The target is an F5/8 type C domain-containing protein from Diacronema lutheri, of which this sequence may be just one domain.

Target sequence: MSDNLASAENGGQALIATSWDQAHPPEHAIDGDDATFWVTTGMFPQELVVTLPASSAVARVMLRSVGIRRISIHACPTEQPGAYDTVLPETEIADGAGSRQSEVFTVKMEAVRHVKLVIHAGWDHFVAVNDIRLDGRKLD

The site is mostly loops, including the target's D21 to H24, F37, V39, T41, G42, G98 to R100 and D124 to F126, with S65, V66, A128 and N130 on strands. The binder is a nanobody, numbered sequentially along its chain.

Starting design: QVQLQESGGGLVQAGGSLRLSCAASGSKISRIIVGWYRQAPGKQREFVAISLYTTTHYAGSVKGRFTISRDNAKNTVYLQMNSLEPEDTAVYYCNVFHDMRFYWGQGTQVTVSA

All structures and binding effects here are computed, so however plausible they look, they remain unmeasured predictions. Each trial makes one mutation in the parent sequence, meaning the best design so far.

## Trial 1: Y53->P

Q: Should Y53->P, in CDR2, go into an affinity-maturation round?

A: Yes; it is predicted to boost binding. Tyrosine lies against the target's Q22 and A23, with a backbone hydrogen bond to D21. Proline packs on target A23 and H24 instead, while binder T54 and T55 gain bonds to the target's Q22 backbone and D21, respectively. Binder Y37 loses its hold on target D124, but the rigid proline may compensate by shaping CDR2 to fit. P53 joins the parent sequence.

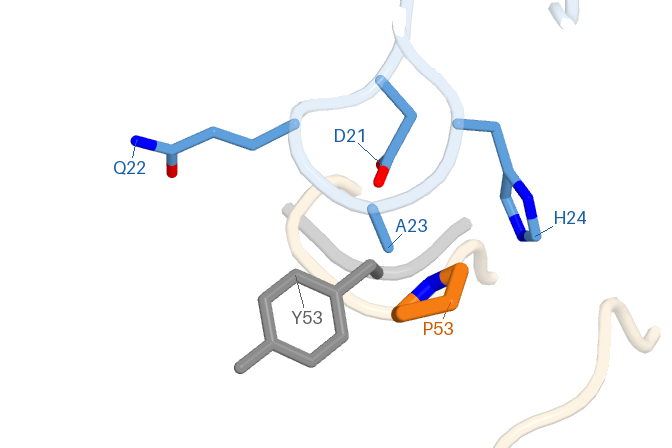
Y53->P beside target D21, Q22, A23 and H24, with the old side chain gray, the new one orange and target residues blue. Dashes in these pictures mark polar contacts in a single prediction; the text follows the consensus of the predictions, so the two can differ.

## Trial 2: I33->R

Q: Claim: I33->R, in CDR1, makes a better binder than the parent sequence. Agree or disagree?

A: Disagree; predicted binding is far worse. Isoleucine rests on the target's F37 and F126, whereas the arginine variant has no reliable placement. A long, charged side chain probably suits this oily patch poorly.

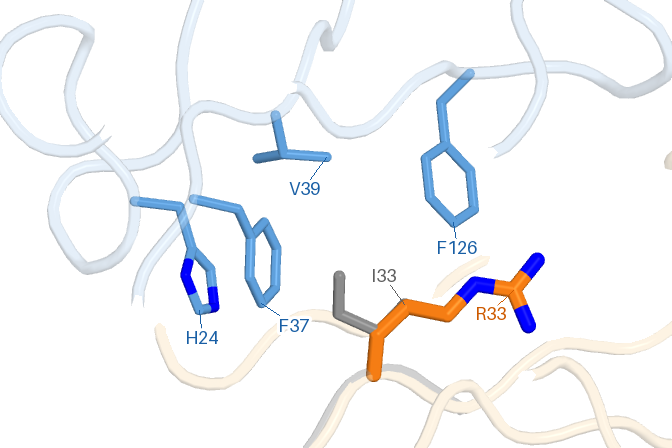
I33->R laid onto the parent's pose, with target H24, F37, V39 and F126.

## Trial 3: F97->L

Q: Could F97->L, in CDR3, weaken the interaction?

A: Yes, the modelled loss is large. Phenylalanine sits in a hydrophobic cluster of target F37, V66, F126 and A128. With leucine, the docking becomes uncertain, perhaps because a smaller, branched side chain cannot fill the ring's space.

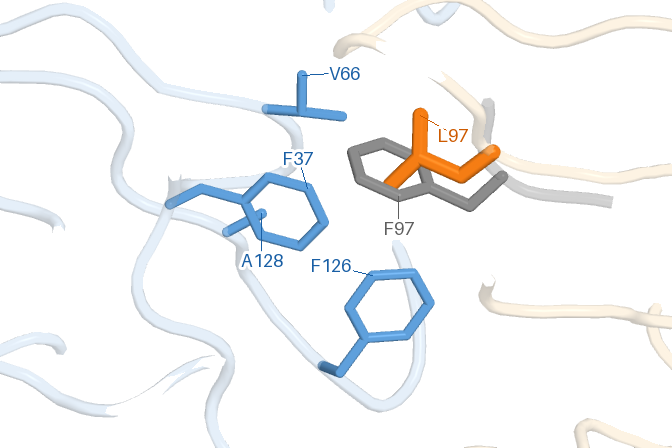
F97->L among target F37, V66, F126 and A128.

## Trial 4: F97->M

Q: Does F97->M belong in a maturation round?

A: No; it is expected to undermine binding severely. Methionine is hydrophobic and flexible, yet yields no trustworthy pose. A flat ring against target F37 and F126 apparently supplies something an adaptable chain cannot.

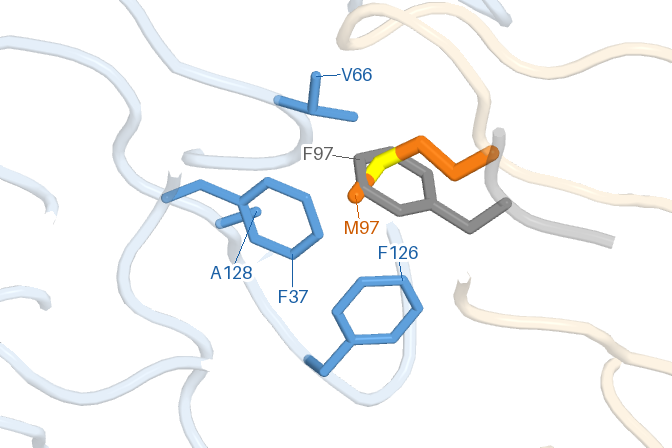
F97->M with target F37, V66, F126 and A128.

## Trial 5: F97->V

Q: Claim: the F97->V variant binds better than the parent sequence. Agree or disagree?

A: Disagree; computed binding is much worse, and the complex is left undefined. Valine is probably too short to span the target cluster from F37 to V66 as phenylalanine does.

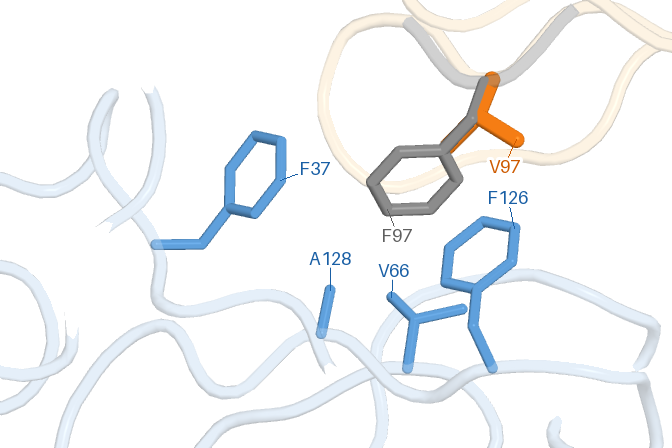
F97->V laid onto the parent's pose, with target F37, V66, F126 and A128.

## Trial 6: R101->Y

Q: Could R101->Y, in CDR3, loosen the hold on the target?

A: Yes, it is predicted to weaken it. Arginine touches only the target's S99, yet the tyrosine variant cannot be placed with confidence. That modest contact hardly explains the result; the lost charge or a changed loop shape might contribute.

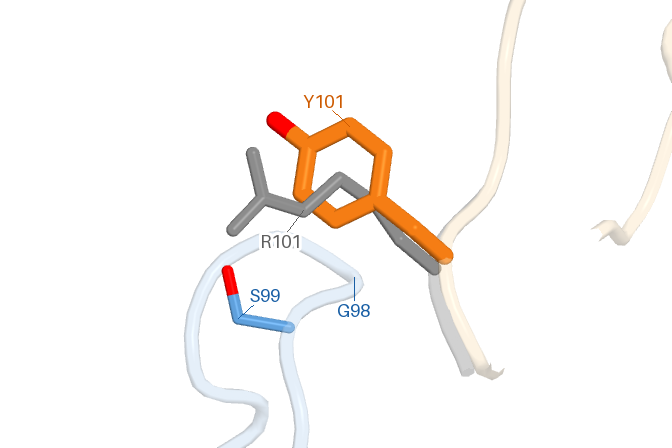
R101->Y near target G98 and S99.

## Trial 7: T54->I

Q: Should T54->I, in CDR2, go forward for maturation?

A: No; predicted binding falls sharply. Threonine hydrogen-bonds to target D21 through both backbone and side chain, and also bonds to the backbone of target Q22 while packing against that residue. Isoleucine gives no dependable pose, and may be too bulky and oily for this polar spot.

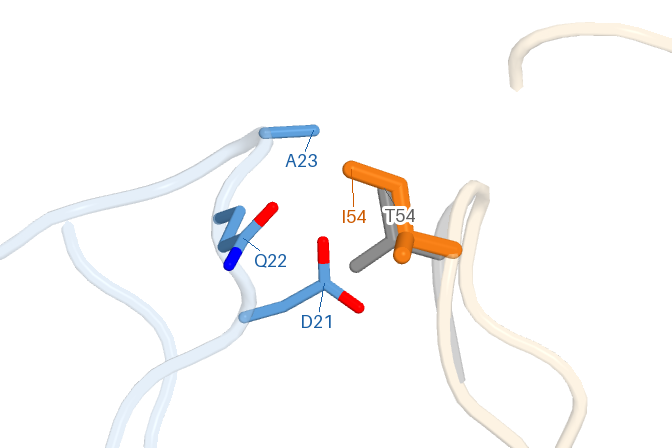
T54->I beside target D21, Q22 and A23.

## Trial 8: H57->E

Q: Claim: H57->E, in CDR2, improves on the parent sequence. Agree or disagree?

A: Agree, it is predicted to bind far better. Histidine merely packs on target T41. Glutamate keeps that contact and adds hydrogen bonds to the target's G42 backbone and H125, so its carboxylate plausibly ties two loops together. Binder Y37 also regains its bond and packing with target D124, and binder I50 packs on target H125. The parent sequence now carries P53 and E57.

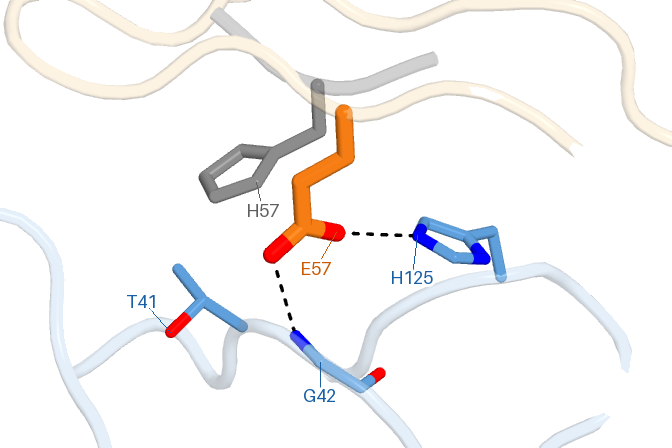
H57->E with target T41, G42 and H125.

## Trial 9: E57->D

Q: Could E57->D weaken the interaction?

A: Yes, the model expects weaker binding. Aspartate keeps the hydrogen bond to target H125 but loses both the T41 packing and the G42 backbone bond. The charge is the same, so glutamate's extra carbon of reach probably matters.

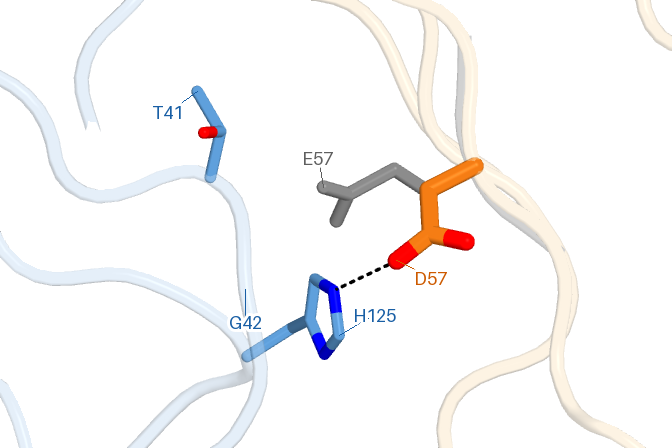
E57->D near target T41, G42 and H125.

## Trial 10: F102->L

Q: Should F102->L, in CDR3, enter a maturation round?

A: Yes; it is computed to improve binding. Both residues pack on target G98 and F126 and form a backbone-to-backbone hydrogen bond with G98. Leucine gives up target V66, while binder Y37 loses its bond to target D124 and binder R101 leaves target S99. These losses do not explain a gain, though a smaller side chain may fit more comfortably. L102 joins P53 and E57 in the parent sequence.

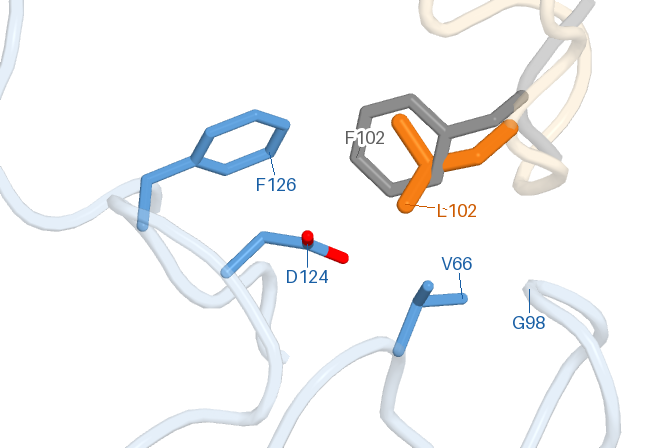
F102->L with target V66, G98, D124 and F126.

## Trial 11: F97->V

Q: Claim: with E57 and L102 in place, F97->V beats the parent sequence. Agree or disagree?

A: Disagree; predicted binding is again far worse, with no convincing pose. The gains elsewhere do not seem to replace phenylalanine's packing on target F37, V66, F126 and A128.

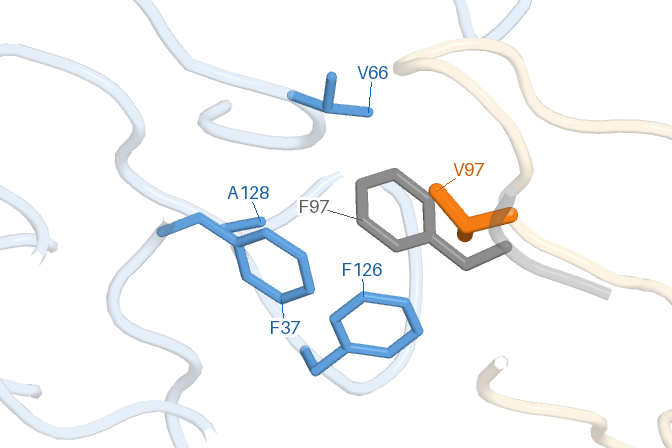
F97->V laid onto the current parent's pose, with target F37, V66, F126 and A128.

## Trial 12: L102->Y

Q: Could L102->Y weaken the interaction?

A: Yes, modelled binding declines. Tyrosine keeps leucine's contacts with target G98 and F126 and reaches V66, as phenylalanine does. Binder M100 gains target A128, but binder Y37 stops packing on target D124. A ring here may nudge the binder out of its preferred seating.

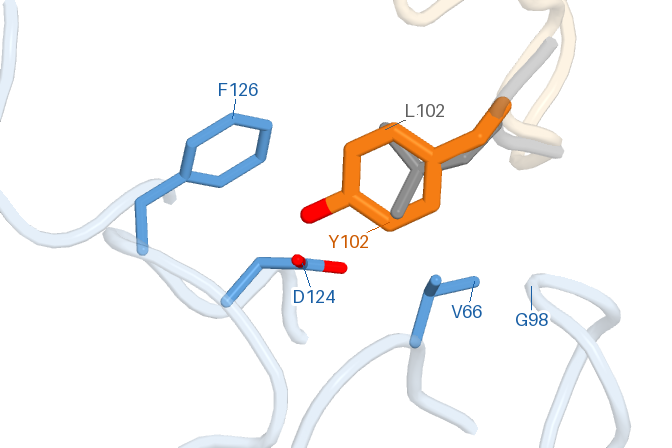
L102->Y beside target V66, G98, D124 and F126.

## Trial 13: F97->Y

Q: Is F97->Y one to include in maturation?

A: No; it is predicted to do major damage to binding, and the pose becomes unreliable. Tyrosine keeps the ring that meets target F37, V66, F126 and A128, so aromaticity alone seems insufficient. Its hydroxyl may lack room or a polar partner there.

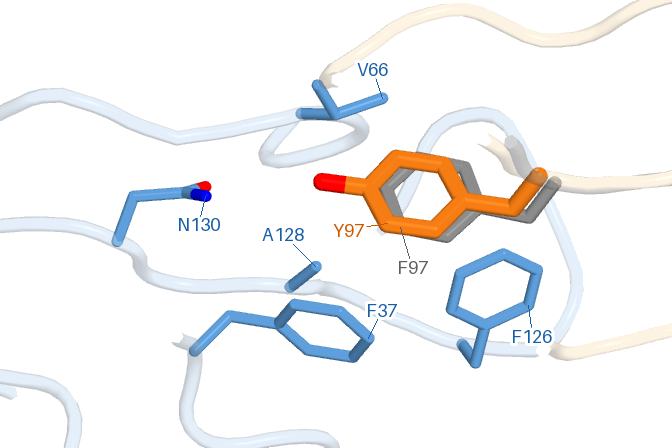
F97->Y among target F37, V66, F126, A128 and N130.

## Trial 14: T54->S

Q: Claim: T54->S makes a better binder than the parent sequence. Agree or disagree?

A: Disagree; the prediction is about equal. Serine keeps the backbone bond to target D21 and the packing on Q22, but loses threonine's other hydrogen bonds. Those bonds therefore look dispensable, suggesting that isoleucine's trouble is bulk or oiliness. The parent sequence keeps T54.

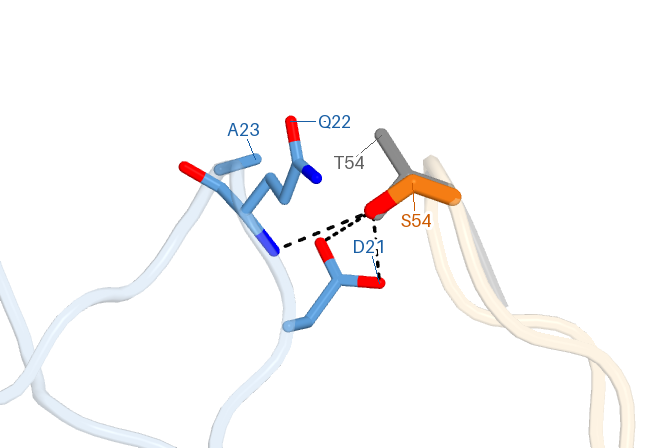
T54->S with target D21, Q22 and A23.

## Trial 15: I50->W

Q: Could I50->W, in CDR2, weaken the interaction?

A: Yes, binding is expected to suffer. Tryptophan keeps isoleucine's packing on target H125 and F126, reaches V39 and hydrogen-bonds to H125, as binder Y37 now does too. However, binder E57 loses its bond to target H125, binder I33 leaves target F126, and binder L52 leaves target T41. The large ring seems to win contacts at its neighbors' expense.

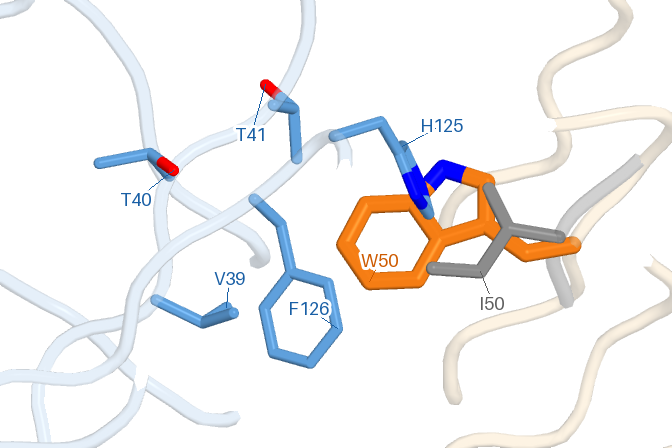
I50->W near target V39, T40, T41, H125 and F126.

## Trial 16: I50->V

Q: Should I50->V go into a maturation round?

A: Optional; predicted binding is essentially unaffected. Valine still touches target F126 but no longer H125, while binder L52 and L102 lose target T41 and F126, respectively. This position apparently tolerates trimming better than enlargement. The parent sequence keeps I50.

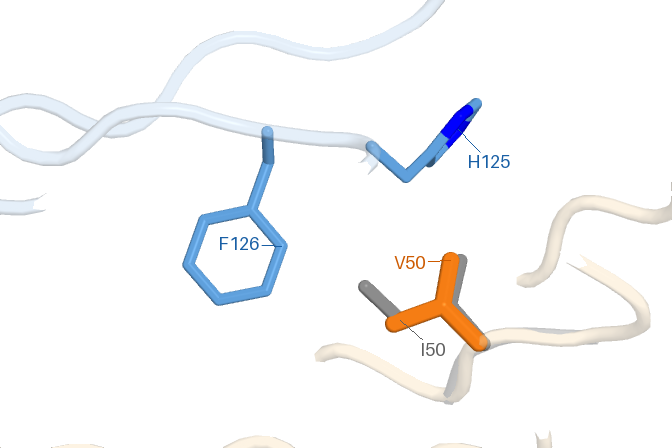
I50->V beside target H125 and F126.

## Trial 17: E57->T

Q: Claim: the E57->T variant outperforms the parent sequence. Agree or disagree?

A: Disagree; it is computed to bind worse. Threonine only grazes target T41 and H125, and glutamate's hydrogen bonds to G42 and H125 disappear. Binder Y37 and I50 also lose their packing on target D124 and H125, respectively. As with aspartate, a short side chain seems unable to bridge the loops.

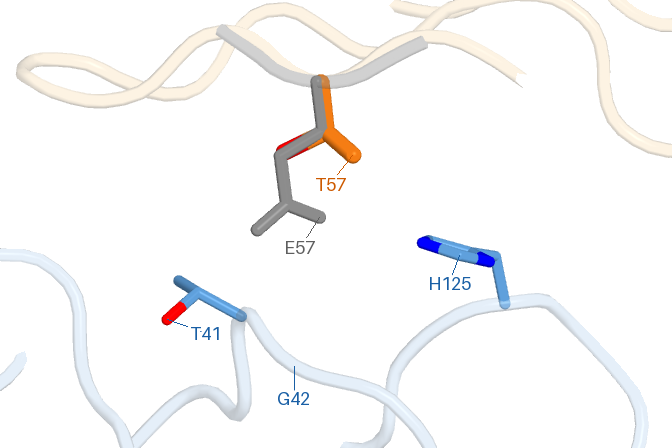
E57->T with target T41, G42 and H125.

## Trial 18: L102->W

Q: Could L102->W weaken the interaction?

A: Yes, it is predicted to weaken it. Tryptophan keeps the backbone bond to target G98 and the packing on F126, but loses leucine's packing on G98. Binder M100 gains target A128, while binder I50 leaves target H125. Every aromatic tried here trails leucine, which suggests limited room.

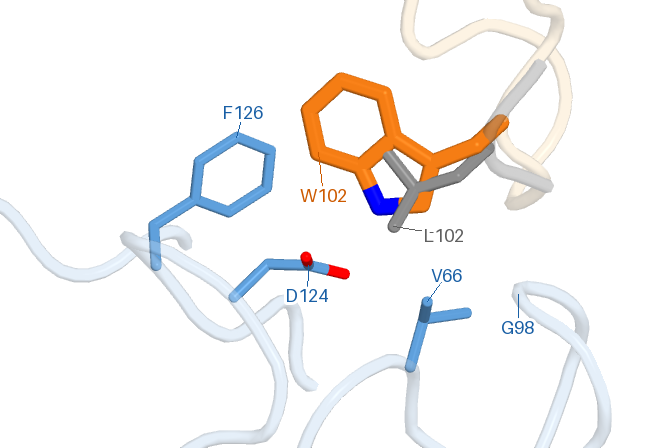
L102->W near target V66, G98, D124 and F126.

## What this target wants

The best design combines Y53->P, H57->E and F102->L. It is predicted to bind far better than the starting design, with a confidently modelled interface.

Final design: QVQLQESGGGLVQAGGSLRLSCAASGSKISRIIVGWYRQAPGKQREFVAISLPTTTEYAGSVKGRFTISRDNAKNTVYLQMNSLEPEDTAVYYCNVFHDMRLYWGQGTQVTVSA

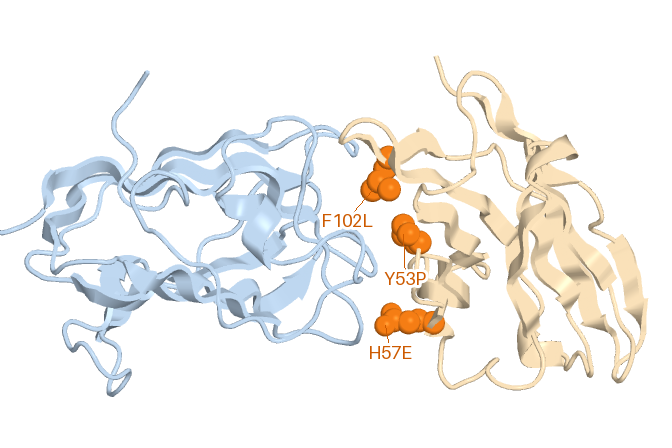
The whole final complex, with the target pale blue, the binder pale orange and side chains that differ from the start as orange spheres.

The predictions favor a hydrophobic center built on binder F97, set against target F37, V66, F126 and A128. Binder I33 and M100 pack on the same patch, although M100 is never varied. Beside it, leucine suits binder position 102, whose backbone bonds to target G98, and either isoleucine or valine suits position 50.

In CDR2, they favor proline at 53 against target A23 and H24, and a small polar residue at 54, where the backbone bonds to target D21. Position 57 does best with glutamate, apparently long enough to link the target's G42 backbone and H125.

The predictions argue against replacing binder F97, even with tyrosine, and against arginine at 33, isoleucine at 54, tyrosine at 101, shorter side chains at 57, tryptophan at 50 and aromatics at 102. In these models, a side chain that fits without disturbing its neighbors tends to beat one that simply touches more of the target.